# Fitting a nanobody to the strands and loops of a viral fusion protein

A surface of strands and loops poses a mixed chemical problem. Its exposed backbone offers hydrogen bonds, its nonpolar side chains offer packing, and its charged groups need either water or a suitable partner. The site on this viral fusion protein presented all three to a nanobody. Every structure and outcome described here came from computational prediction, and none was measured in the laboratory.

Target sequence: MRWLESELEHEKQKVRDVNELRERQRDRMKFLRKSLKEAQDELMLVSDLIHVKFTAVLPDGTHSKTLFKLGLGPCGLHVKSLRWTELEDRYLIDQLCTNGERKQFVYYKSEVVGRIEFRHGKSE

Starting nanobody: EVQLVESGGGVVQPGGSLRLSCAASGSIFIPQGMAWYRQAPGKQRELVALIFSNGYIDSADSVKGRFTISRVNAKDTVYLQMNSLRPEDTALYYCYMEYVDGDDGISYWGQGTLVTVSS

Predicted starting complex, target first:
Amino acid sequence: MRWLESELEHEKQKVRDVNELRERQRDRMKFLRKSLKEAQDELMLVSDLIHVKFTAVLPDGTHSKTLFKLGLGPCGLHVKSLRWTELEDRYLIDQLCTNGERKQFVYYKSEVVGRIEFRHGKSE
Amino acid sequence: EVQLVESGGGVVQPGGSLRLSCAASGSIFIPQGMAWYRQAPGKQRELVALIFSNGYIDSADSVKGRFTISRVNAKDTVYLQMNSLRPEDTALYYCYMEYVDGDDGISYWGQGTLVTVSS
């Protein structure tokens, strides 16, 4: 009888050990996510992009002029920095707002028609 | 000149639903962004929800899961479906639309529609 209780306690300790490892992994993931966000915010702060303008094709086939700029941005958001990233099949527009929120907009290259106009400058 | 007309406000009991509508007139362009703002007495105007011309949507944390913004792509019309209404949702709700003119955005505001949530 006592040896069964000892074996049960041994198995319970194994479960506790696995749970501790999972919690350490969760904590490390939280740290990495936070560090990634801080690095992304730092990249936004060095961007000198003032605005980007282009024409987009909407799902219903209509064309819409699209503008992302510093200051009061789309839908009343206060944008302090912009970052444009070109990927193989799409563009990313990252906005860092004055309240610390980040918003990312995605446009596939097939949705963009004509010239993309950029403006850059130094904030001093 | 673009004019925005809101409708759908009213008085409703807690837990009730309302649907706000906003239509623009006088524009030959599609707005790049549409939004709903609200302002309660003694408070600052706050963003409730936004929808961008490419379908991007965002909303305030206080209304997530309860309010849904939508639009009809070929029309300058935006909706706000408000479910599970609470007394703290009582406010004047404003429609907002932004158009691109050259290198600038031009913003238009509606006159507001009153939503009152009380028992």

Residues are numbered sequentially along each chain, without an antibody numbering scheme. Every edit was made in the nanobody, whose binding loops are CDR1, CDR2 and CDR3.

## CDR1 and its neighbours

The first mutant combined glycine 33 to arginine with glycine 105 to alanine, and its predicted affinity stood far below that of the starting design. Binder Gly33 in CDR1 had grazed target Cys75, while Gly105 in CDR3 lay near target Leu67 and Lys69. The mutant could not be placed reliably on the target. Glycine fits tight spaces and unusual backbone angles, so either replacement may have caused strain.

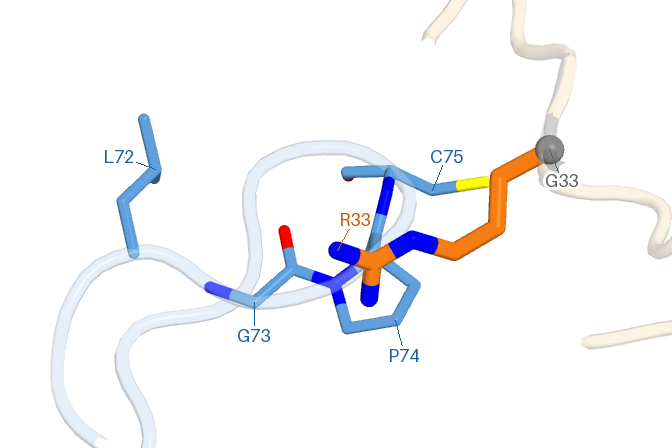
Glycine 33 to arginine, overlaid on the earlier pose near target Leu72 to Cys75, with the old side chain gray, the new one orange and target residues blue. Here and below, any dashes link polar atoms that lie close in one sampled model; the text goes by what most predictions agree on, which may be fewer bonds.

Next came isoleucine 30 to histidine with tyrosine 96 to histidine. The pair left predicted binding about the same, and the starting design was retained. Binder His30 rested against target Thr62 as the isoleucine had, while position 96 in CDR3 lost its packing on target Cys75. That contact appeared dispensable in this setting.

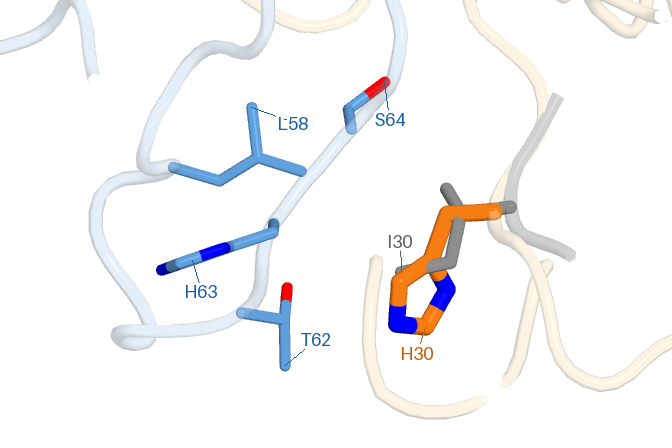
Isoleucine 30 to histidine beside target Leu58, Thr62, His63 and Ser64.

With the starting design as the baseline, isoleucine 30 to leucine with glutamine 32 to serine sharply lowered predicted affinity. No dependable binding mode emerged. Binder Ile30 had lain against target Thr62, and Gln32 had both packed on target Leu67 and hydrogen bonded to its backbone. Serine may have been too short to do the same, although the leucine could also have contributed.

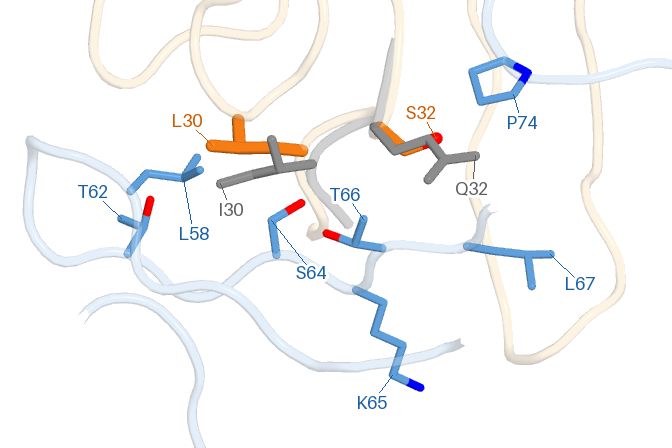
Glutamine 32 to serine and isoleucine 30 to leucine, overlaid on the earlier pose near target Thr62, Thr66 and Leu67.

## CDR2 and the target loop around Cys75

Modelled affinity after tyrosine 56 to histidine and glutamate 98 to lysine stood far below that of the starting design. Binder Tyr56 in CDR2 had packed on target Phe105, and Glu98 in CDR3 had hydrogen bonded to the backbone of target Cys75. The mutant's position was uncertain. A positive charge near target Lys69 may have been unfavourable, but the two edits could not be separated.

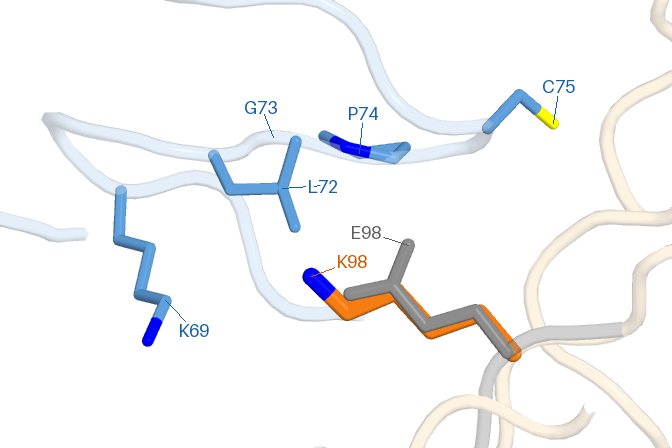
Glutamate 98 to lysine, overlaid on the earlier pose near target Lys69, Pro74 and Cys75.

Consider next leucine 50 to isoleucine with asparagine 54 to aspartate, both in CDR2. They were predicted to hurt binding severely, and the complex was left poorly defined. Binder Leu50 had packed on target Cys75, while Asn54 lay against target Tyr107 and hydrogen bonded to the backbone of target Val106. Branching nearer the backbone at 50, or a negative charge at 54, could have disturbed that fit.

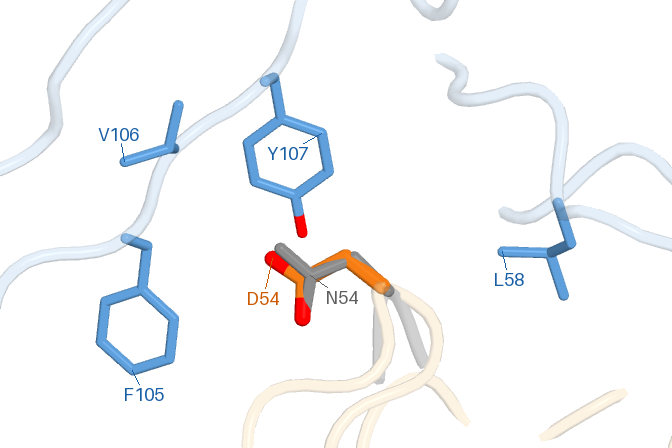
Asparagine 54 to aspartate, overlaid on the earlier pose near target Leu58, Val106 and Tyr107.

Against the same baseline, phenylalanine 52 to valine with aspartate 101 to glutamate raised predicted affinity, making this the best design so far. Binder Phe52 had packed on target Phe68, Pro74 and Phe105, whereas valine kept only the last. Position 101 in CDR3 had no lasting contact before or after. The contacts did not explain the gain, though a smaller side chain may have let the surfaces settle differently.

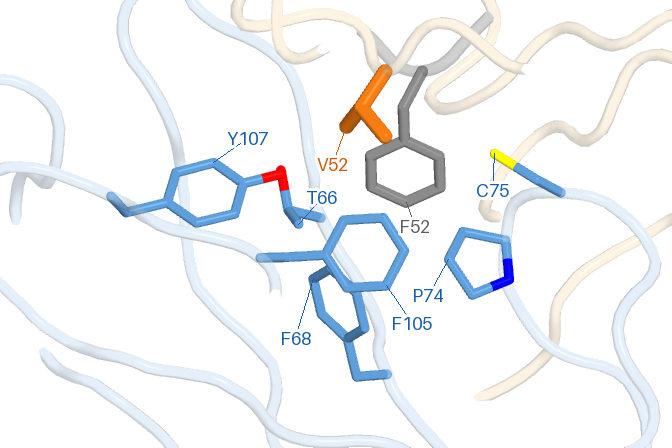
Phenylalanine 52 to valine among target Phe68, Pro74 and Phe105.

## The charged patch and the CDR1 flank

Computed affinity after isoleucine 51 to glutamine and aspartate 103 to glycine stood below that of the best design so far. Binder position 51 only brushed target Cys75 in either form. Binder Asp103 in CDR3 had packed on target His51 and formed salt bridges with target Lys53 and Arg119, despite the like charge of target Glu117 nearby. Glycine gave up these contacts, and the backbone hydrogen bond from binder Gly102 to target Lys53 also disappeared, which together probably explained the decline.

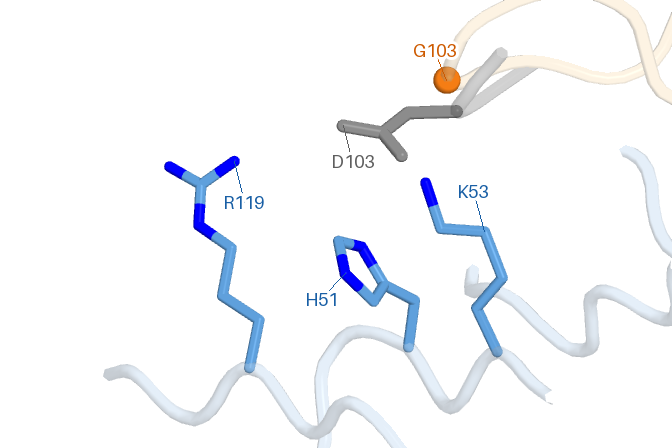
Aspartate 103 to glycine beside target His51, Lys53 and Arg119.

The next mutant carried tyrosine 96 to tryptophan and aspartate 103 to leucine. The pair greatly hurt predicted binding and yielded no trustworthy placement. By this stage binder Tyr96 packed on target Cys75 and Gly76 and hydrogen bonded to the latter's backbone. Tryptophan may have crowded that loop, while leucine offered no charge to pair with target Lys53 and Arg119.

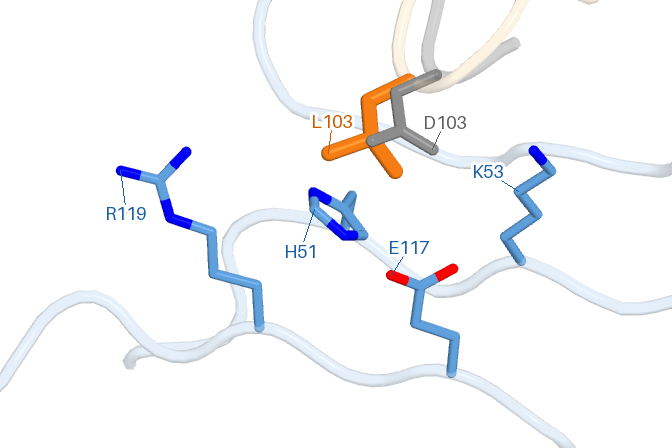
Aspartate 103 to leucine beside target His51, Lys53, Glu117 and Arg119.

Relative to the best design so far, isoleucine 30 to serine alone lowered predicted affinity. Binder Ile30 now packed on target Leu58, but serine scarcely reached target Leu58 or Ser64. Since histidine had been tolerated earlier, the position seemed to need enough bulk to meet the target, without having to be strictly hydrophobic.

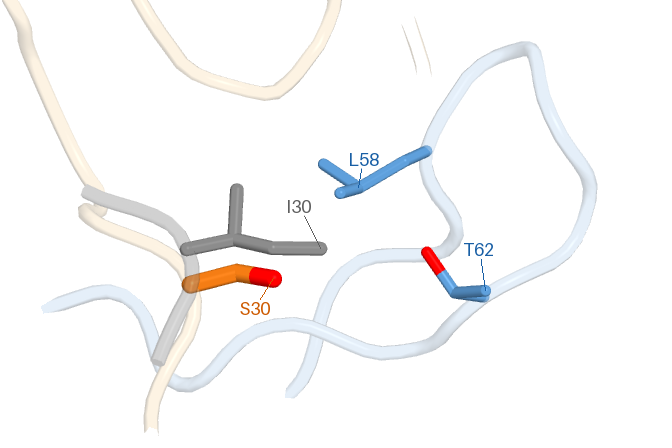
Isoleucine 30 to serine near target Leu58 and Thr62.

## The central loop and the facing strand

Predicted affinity after leucine 50 to tyrosine and glutamate 98 to phenylalanine stood far above that of the best design so far, and both edits were kept. Binder Tyr50 retained the packing on target Cys75 and extended it to target Lys103 and Phe105. Binder Glu98 had by then only skimmed the loop, whereas Phe98 packed on target Gly73 and Pro74. Aromatic rings suit the flat faces of glycine and proline, and the added packing probably outweighed the loss of binder Tyr96's hydrogen bond to target Gly76. Neither edit was tried alone.

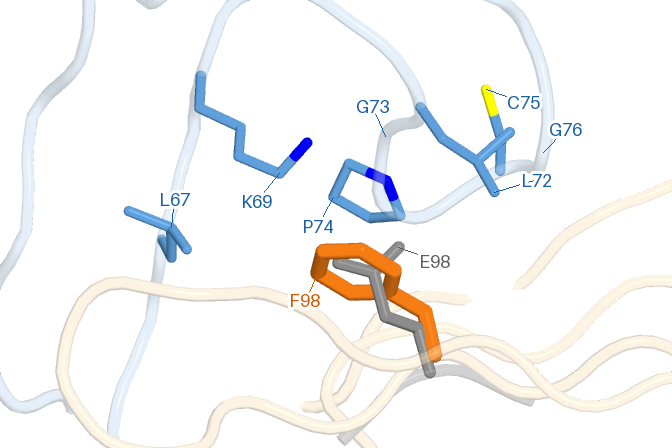
Glutamate 98 to phenylalanine beside the target loop from Leu72 to Gly76.

Then came asparagine 54 to isoleucine with aspartate 104 to isoleucine. These were expected to hurt binding badly, and no reliable complex was found. Binder Asn54 had bonded to the backbone of target Val106 and packed on target Tyr107, while Asp104 in CDR3 had only grazed target Leu67. A branched side chain may have fitted poorly at 54, or the CDR3 edit may have altered that loop's shape.

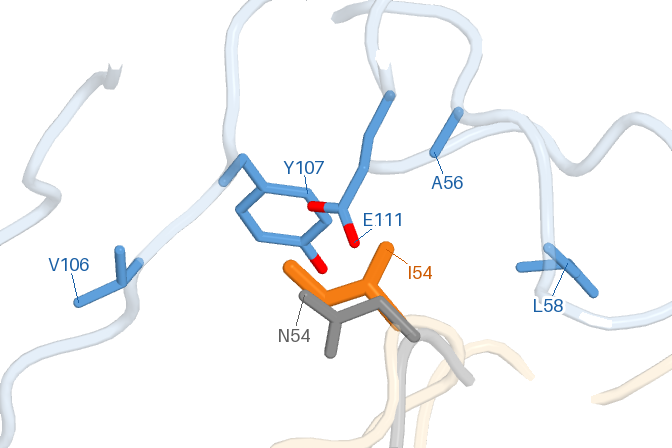
Asparagine 54 to isoleucine, overlaid on the earlier pose near target Leu58, Val106, Tyr107 and Glu111.

With the best design so far as the baseline, alanine 35 to glycine with aspartate 58 to asparagine steeply lowered computed affinity. Binder position 35 in CDR1 lost a faint contact with target Cys75, and position 58 in CDR2 stayed marginally in touch with target Lys103. Elsewhere, binder Tyr50 left target Lys103, and binder Asp103 lost target His51 and Arg119. Such scattered losses suggested that the nanobody had shifted as a whole.

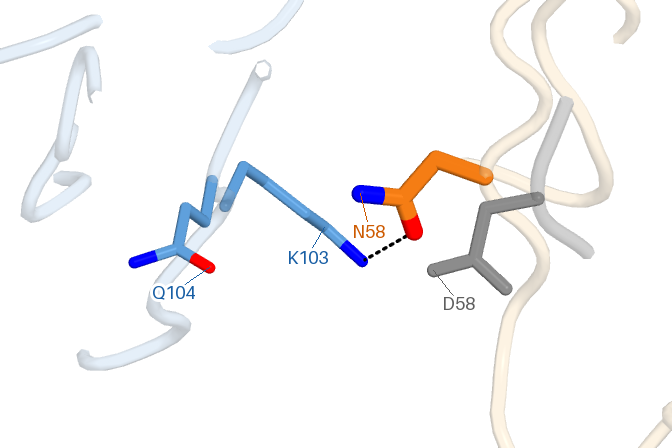
Aspartate 58 to asparagine near target Lys103 and Gln104.

## The CDR3 tip and the strand contacts

Modelled affinity after glycine 102 to threonine and aspartate 103 to asparagine stood below that of the best design so far. Binder position 102 lost its backbone hydrogen bond to target Lys53, and Asn103 made only glancing contact with that lysine. New packing between binder Phe98 and target Lys69 did not compensate. Asparagine keeps aspartate's shape without its charge, so the lost salt bridges were a likely cause, though the threonine may have shared in it.

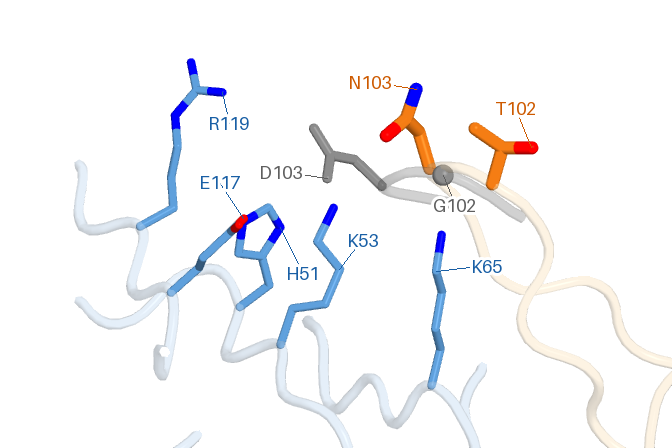
Aspartate 103 to asparagine and glycine 102 to threonine near target His51, Lys53, Lys65 and Arg119.

Consider now serine 53 to glycine with asparagine 54 to proline in CDR2. The pair helped predicted binding and was carried forward. Binder position 53 loosened its contact with target Leu58. Binder Pro54 gave up the hydrogen bond to target Val106 but packed on target Leu58, Tyr107 and Glu111. Binder Val52 also reached target Pro74, and binder Phe98 reached target Lys69. Glycine and proline may have shaped a turn that aspartate or isoleucine at 54 had not supported.

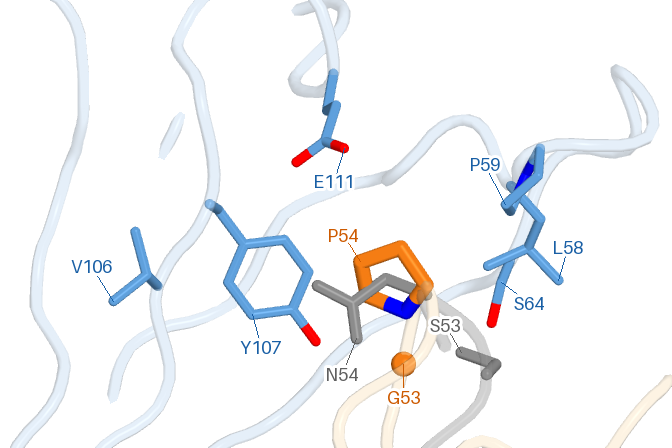
Asparagine 54 to proline and serine 53 to glycine near target Leu58, Val106, Tyr107 and Glu111.

Against that new baseline, glutamine 32 to isoleucine with glycine 105 to aspartate greatly lowered predicted affinity. Binder Gln32 had packed on target Thr66, Leu67 and Pro74 and hydrogen bonded to the Leu67 backbone, whereas isoleucine kept only Thr66. Binder Tyr37, Val100 and Gly102 each lost a contact too. Salt bridges appeared from binder Asp105 to target Lys69 and from binder Asp58 to target Lys103, along with some new packing. These gains apparently could not replace the lost fit along the strand.

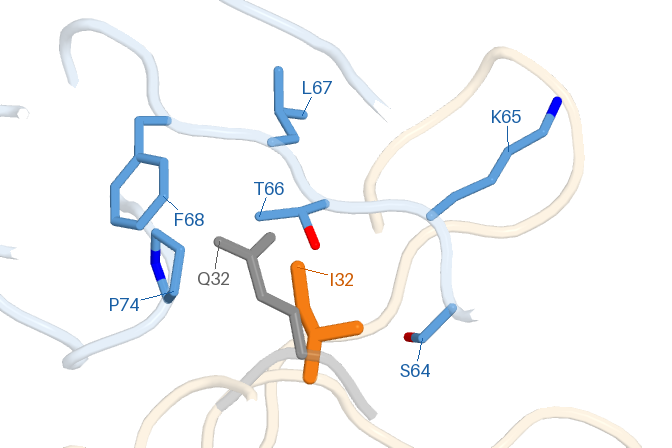
Glutamine 32 to isoleucine beside target Thr66, Leu67 and Pro74.

Predicted affinity after tyrosine 56 to serine stood above that of the best design so far, and the edit was kept. Binder Ser56 preserved the packing on target Phe105 and the hydrogen bond to the backbone of target Val106. Its packing on that valine disappeared, as did binder Phe98's on target Lys69. The contacts alone did not explain the gain, but a small hydroxyl side chain may have made the same bond with less crowding.

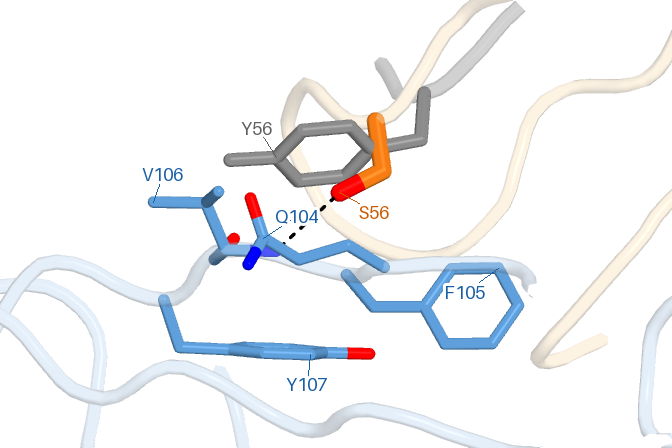
Tyrosine 56 to serine beside target Gln104 to Tyr107.

## The assembled interface

That last mutant was the best overall, with a confidently modelled interface and far stronger predicted binding than the start. It carried Tyr50, Val52, Gly53, Pro54, Ser56, Phe98 and Glu101.

Final nanobody: EVQLVESGGGVVQPGGSLRLSCAASGSIFIPQGMAWYRQAPGKQRELVAYIVGPGSIDSADSVKGRFTISRVNAKDTVYLQMNSLRPEDTALYYCYMFYVEGDDGISYWGQGTLVTVSS

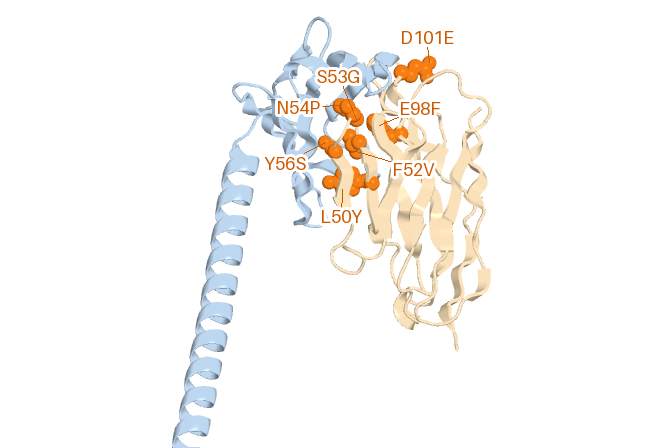
The whole final complex, with the target pale blue, the binder pale orange and the side chains that differ from the start as orange spheres.

The predictions favoured aromatic rings at binder positions 50 and 98 against the target loop around Pro74 and Cys75, with binder Tyr37 and Tyr96 bonding to its backbone. Elsewhere in CDR2 they favoured compact residues: valine at 52 against target Phe68, Pro74 and Phe105, glycine and proline at 53 and 54 near target Leu58 and Tyr107, and serine at 56 bonding to target Val106. They also favoured keeping binder Gln32 and Val100 along the strand bearing target Leu67, some bulk at binder position 30, and binder Asp103 paired with target Lys53 and Arg119.

The predictions argued against removing the charge at binder position 103, replacing binder Gln32, shrinking binder Ile30 to serine, or trading backbone hydrogen bonds for new salt bridges. Enlarging binder Gly33, Gly102 or Gly105, placing lysine at 98 or aspartate or isoleucine at 54, and altering binder Ala35 and Asp58 also accompanied weaker predicted binding. Except for the serine at 30, these warnings came from paired edits, so their individual weight remained uncertain.